The starting design is a nanobody aimed at DNA-(apurinic or apyrimidinic site) lyase, and modelling finds no reliable way to seat it on this target. All structures and binding outcomes here are computed predictions, with no measurement behind them.

Target sequence, possibly one domain of the enzyme: MELARFVSLFRGRKTPIKSALLNQKLLSGVGNIYADESLFRALVRPRRRAASMTRDQLGRLYQAVQEVLKEAIALGGSSISDYVDSDGEEGFFQLQHRVYGREGEPCLVCKAPVKRVVIAGRSAHYCPKCQK

Starting nanobody: EVQLVESGGGLVQPGGSLRLSCAASGGSFSTDVFGWFRQAPGKEREFVAAIFTLFSVEAYADSVKGRFTISADNSKNTAYLQMNSLKPEDTAVYYCAKARGGRYRDWGQGTLVTVSS

Each round mutates the working design, the best so far, and is compared with it. Nanobody numbering is sequential along the chain, and CDR1, CDR2 and CDR3 are its binding loops.

Problem: What does A59→F + G101→V + R103→W do to the starting design?

Solution: Predicted affinity falls. The mutations add hydrophobic bulk to CDR2 (59) and CDR3 (101, 103), but neither version docks convincingly, so contacts cannot explain the drop. The starting design stays.

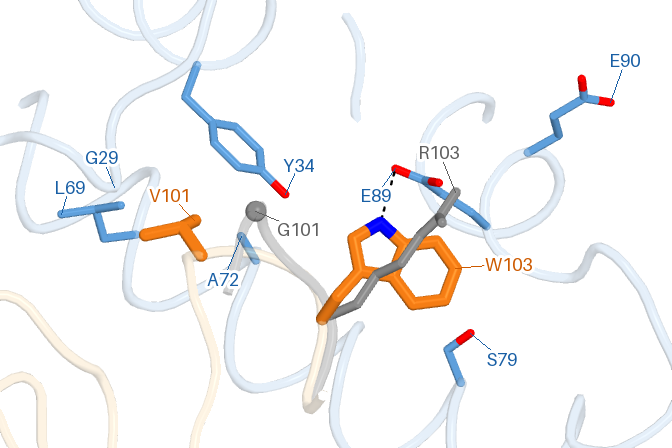
R103→W and G101→V near target Y34, L69 and E90, with old side chains gray, new ones orange and target residues blue. Throughout, dashed lines are the polar contacts of just the one model drawn; the discussion ignores those that don't recur across predictions.

Problem: How does S56→M + A59→Y + R105→E fare?

Solution: It ranks lower and is dropped. Two CDR2 side chains grow and a CDR3 charge reverses, yet the placement remains too uncertain to interpret.

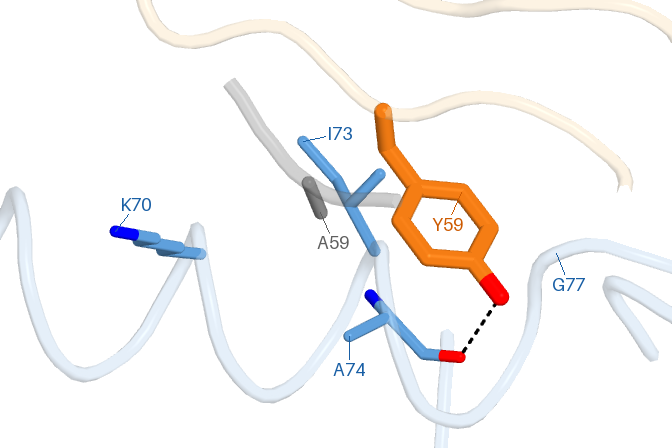
A59→Y with target K70, I73 and A74.

Problem: What follows from L54→E + V57→T in CDR2 + Y104→N in CDR3?

Solution: This is a poorer predicted binder. All three positions become more polar, and there is still no dependable interface to examine. The starting design remains the working design.

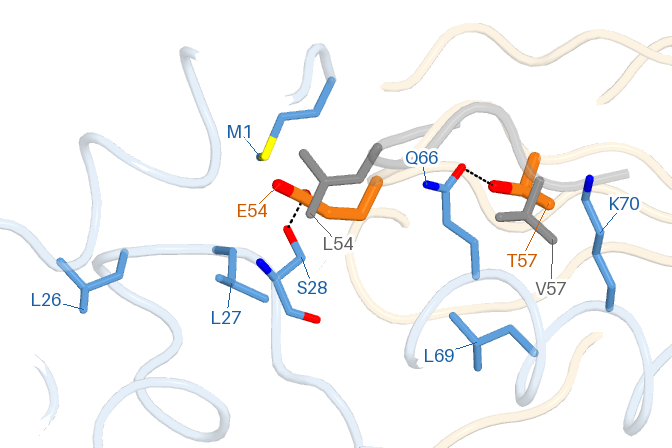
L54→E and V57→T with target M1, L27, Q66 and K70.

Problem: What is the effect of F52→Y in CDR2 + G102→F in CDR3?

Solution: Predicted affinity rises sharply, and a well-defined pose appears. Y52 lies against target L69 and I73, and its new hydroxyl offers a hydrogen bond to the backbone of target S28. F102 puts a ring where there was no side chain, contacting target Y34, L69, A72, I73 and F92.

Covering this hydrophobic, largely helical patch probably anchors the nanobody, though the two mutations cannot be credited separately. Both carry forward.

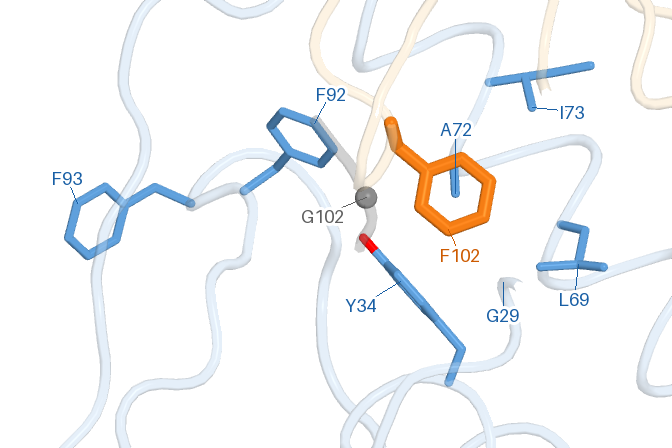
G102→F with target Y34, L69, A72, I73 and F92.

Problem: How does A59→M in CDR2 + R103→K in CDR3 compare?

Solution: The variant is predicted to bind worse and is set aside. R103 forms salt bridges with target D82 and E90 and rests against target F92, whereas K103 keeps only the D82 bridge. Arginine's broad, flat guanidinium group may span two acids better than lysine's single amine.

M59 keeps target I73 but trades target A74 for K70. Binder F47, A50 and Y104 also lose contacts along that helix, so either mutation could be responsible.

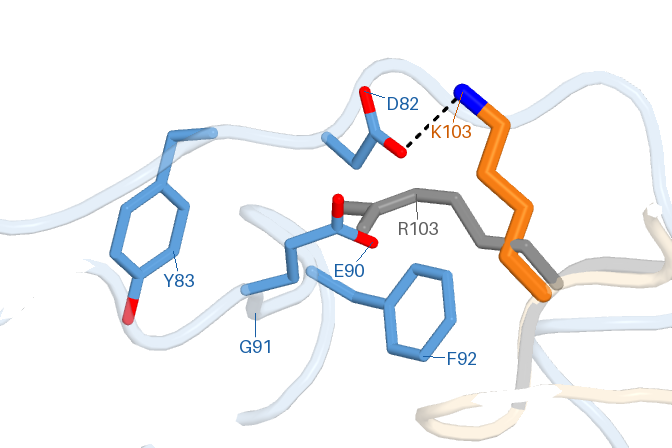
R103→K with target D82, E90 and F92.

Problem: What comes of D32→Y in CDR1 + L54→P + F55→L in CDR2?

Solution: This design ranks higher and becomes the working design. D32 had no stable partner, while Y32 lies against the target loop at S28 and G29. P54 loses leucine's packing on target M1 but retains the backbone hydrogen bond to it, and may stiffen CDR2.

F55 reached target F6, L27, V30, Y62, V65 and L69, with a backbone hydrogen bond to target Q66. The smaller L55 contacts target M1 and L27. The gain may come from the new ring and a firmer loop, despite the reduced reach at 55.

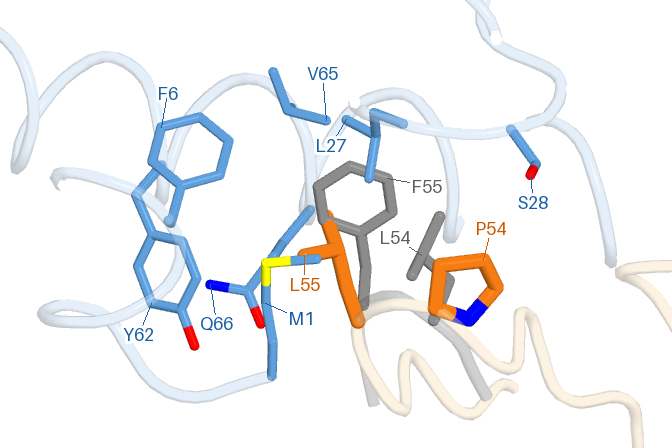
F55→L and L54→P with target M1, F6, L27 and Y62.

Problem: What happens with Y32→D + P54→L + R105→A, one in each loop?

Solution: Predicted affinity falls steeply, so the working design stands. D32 only grazes target S28, where tyrosine covered S28 and G29. L54 keeps its backbone bond and adds packing on target M1 and L27. A105 loses arginine's salt bridge to target E90, and binder F102 slips off target A72.

The result is consistent with Y32 and P54 being useful, although the lost charge clouds that reading.

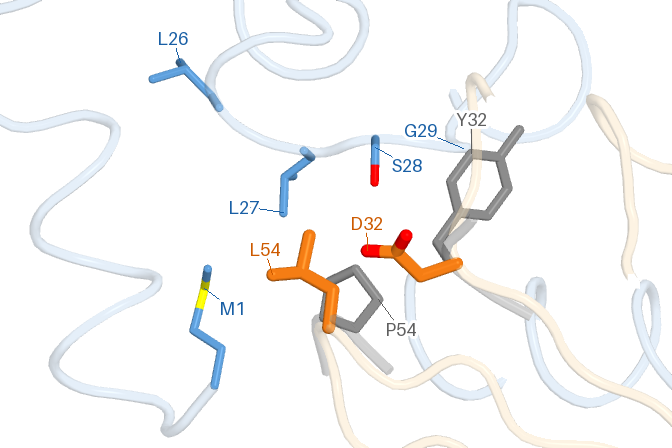
P54→L and Y32→D with target M1, L27, S28 and G29.

Problem: Where does A50→G in CDR2 + Y104→F in CDR3 rank?

Solution: It is a better predicted binder, and both mutations are kept. F104 still covers target G76 and G77 but gives up tyrosine's hydrogen bond to the backbone of target I73. Glycines leave the target backbone exposed, a good surface for a flat ring.

G50 has little contact with target I73, which alanine packed against. Binder V33 also leaves I73, while framework F47 moves onto it from target A74. Removing a methyl and a hydroxyl may let the surfaces settle together more comfortably.

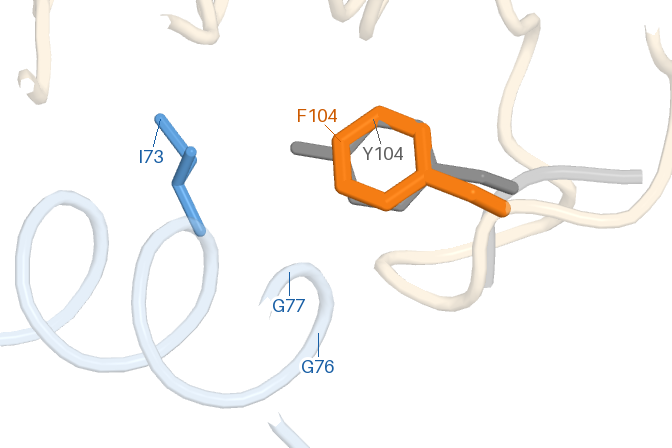
Y104→F with target I73, G76 and G77.

Problem: What about A59→S in CDR2 + R105→S in CDR3?

Solution: Predicted affinity is essentially unchanged, and the working design stays. S59 touches target I73 as alanine did. S105 forfeits the salt bridge that R105 now makes with target D82, and binder R103 loses its contacts with target G91 and F92. R105 thus seems dispensable, suggesting that the earlier drop with A105 owed more to positions 32 and 54.

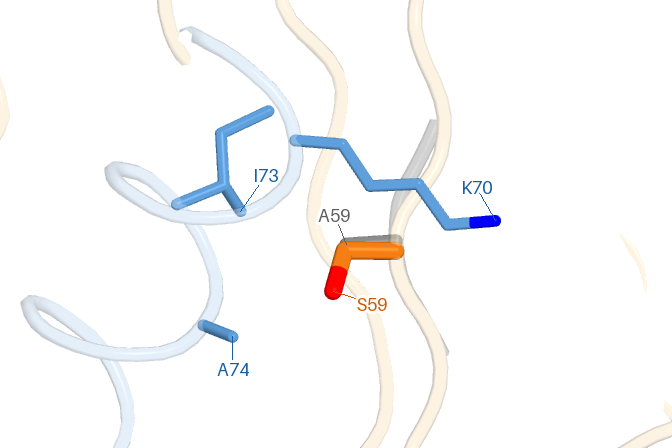
A59→S with target K70, I73 and A74.

Problem: What does F102→H + F104→N do in CDR3?

Solution: The variant is predicted to bind far worse and is discarded. The pose shifts, with H102 leaving the hydrophobic patch for target D82 and E90 and hydrogen bonding to the latter. N104 loses hold of target G76 and G77, and binder R103 loses its D82 salt bridge. Polar side chains appear to be poor substitutes for this pair of nonpolar rings.

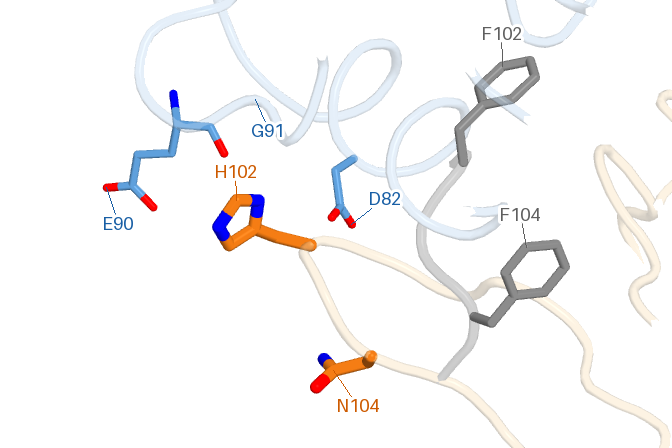
F102→H and F104→N with target D82, E90 and G91, the old binder overlaid on the new pose.

Problem: How does P54→M + L55→Y + V57→T in CDR2 perform?

Solution: It ranks much lower, with no trustworthy pose, and is dropped. In the working design, P54 bonds to the backbone of target M1, L55 contacts target M1, L27 and Q66, and V57 meets target Q66 and K70. A looser loop with two new hydroxyls may fit this surface badly, but no single cause is isolated.

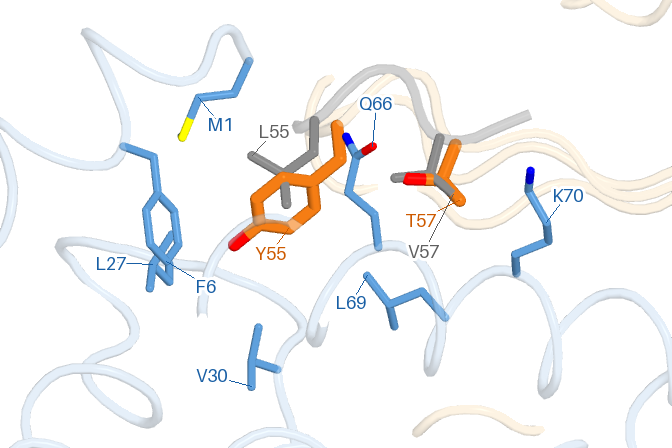
L55→Y and V57→T with target M1, L27, Q66 and K70.

Problem: What results from Y52→G in CDR2 + F104→S in CDR3?

Solution: Predicted affinity drops greatly and the docking becomes uncertain. Glycine cannot replace the packing of Y52 on target S28 and L69 or its hydrogen bond, and serine offers little to cover target G76 and G77. The working design keeps both rings.

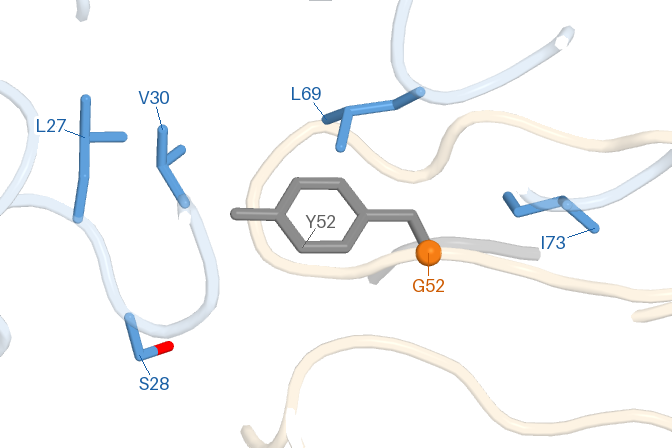
Y52→G with target S28, L69 and I73.

Problem: How does Y32→L in CDR1 + L55→F + E58→D in CDR2 compare?

Solution: This is a poorer predicted binder and is not kept. L32 touches target S28 but misses G29, and binder Y52 loses its packing on S28. F55 gains target F6, Y62 and V65 while leaving Q66. Either acid at 58 merely brushes target K70. Once again, wider reach at 55 does not guarantee a higher rank, perhaps because the target's S28 loop is less well covered.

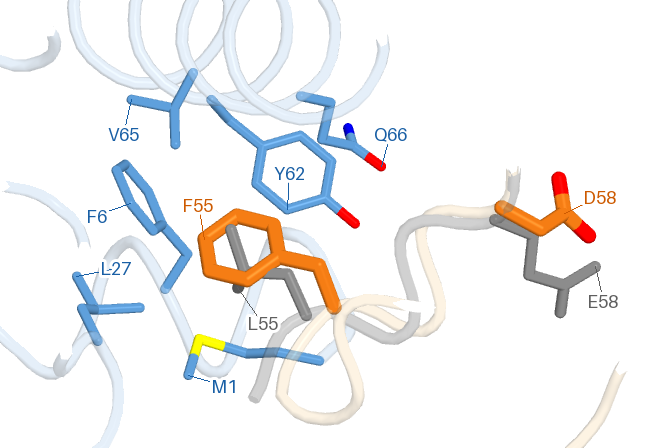
L55→F and E58→D with target F6, L27, Y62 and V65.

Problem: What is the effect of R100→L + F104→Y in CDR3?

Solution: The design ranks lower and is set aside. Neither residue at 100 holds a lasting target contact. Y104 regains the hydrogen bond to the backbone of target I73, while binder R103 loses its bond to target G91. Both comparisons of tyrosine and phenylalanine at 104 lean toward phenylalanine, though each includes a second mutation.

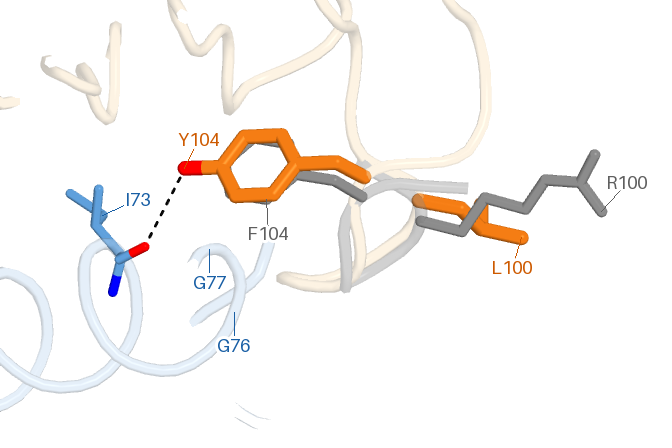
F104→Y and R100→L with target I73, G76 and G77.

Problem: What follows from Y52→W in CDR2 + F102→Y + F104→H in CDR3?

Solution: Predicted affinity falls sharply, and no reliable pose remains. W52 is larger and lacks the hydroxyl for target S28, Y102 adds a polar group to the ring that sat on the hydrophobic patch, and H104 is more polar than the ring that covered the glycines. Any of these could disturb the fit, so aromatic character alone seems insufficient. The working design stays.

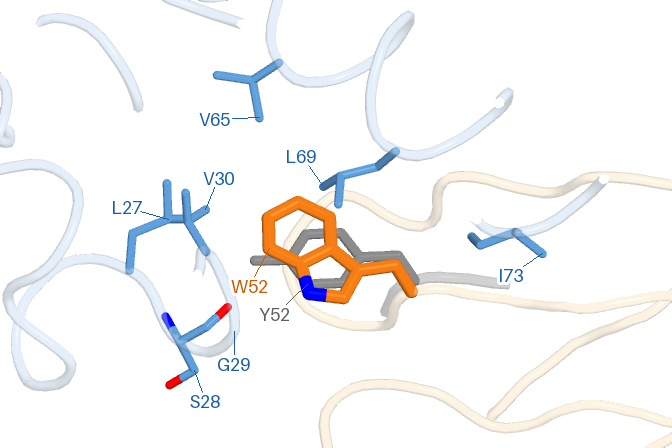
Y52→W with target S28, V30, L69 and I73.

The best design overall carries D32→Y + A50→G + F52→Y + L54→P + F55→L + G102→F + Y104→F. It is a far better predicted binder than the start, with a confidently modelled interface.

Final nanobody: EVQLVESGGGLVQPGGSLRLSCAASGGSFSTYVFGWFRQAPGKEREFVAGIYTPLSVEAYADSVKGRFTISADNSKNTAYLQMNSLKPEDTAVYYCAKARGFRFRDWGQGTLVTVSS

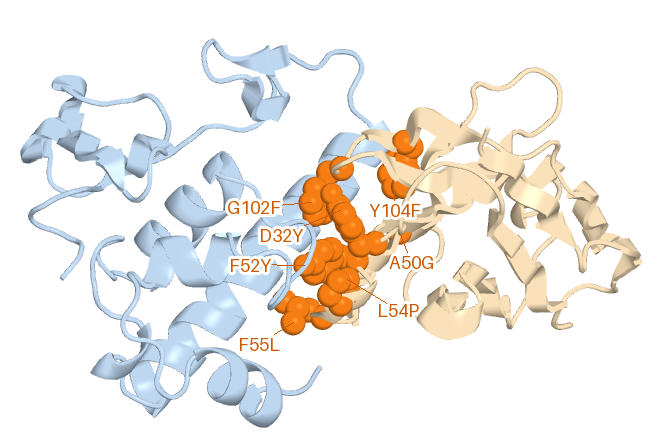
The final complex, with the target pale blue, the binder pale orange and side chains that differ from the start as orange spheres.

Against this target, the predictions favor four binder rings: F102 on the hydrophobic patch around target L69 and I73, Y52 bonding to the backbone of target S28, F104 over target G76 and G77, and Y32 along target S28 and G29. They also favor R103 between target D82 and E90, and compact nonpolar P54, L55 and V57 in CDR2. Small residues suit binder positions 50 and 59, while framework F37 and F47 add packing around target G77.

The predictions argue against shrinking or swapping those rings, adding polarity at 102 and 104, or replacing R103 with lysine. Because mutations came in groups, these preferences are inferences from combinations, and an extra contact alone does not promise better predicted binding.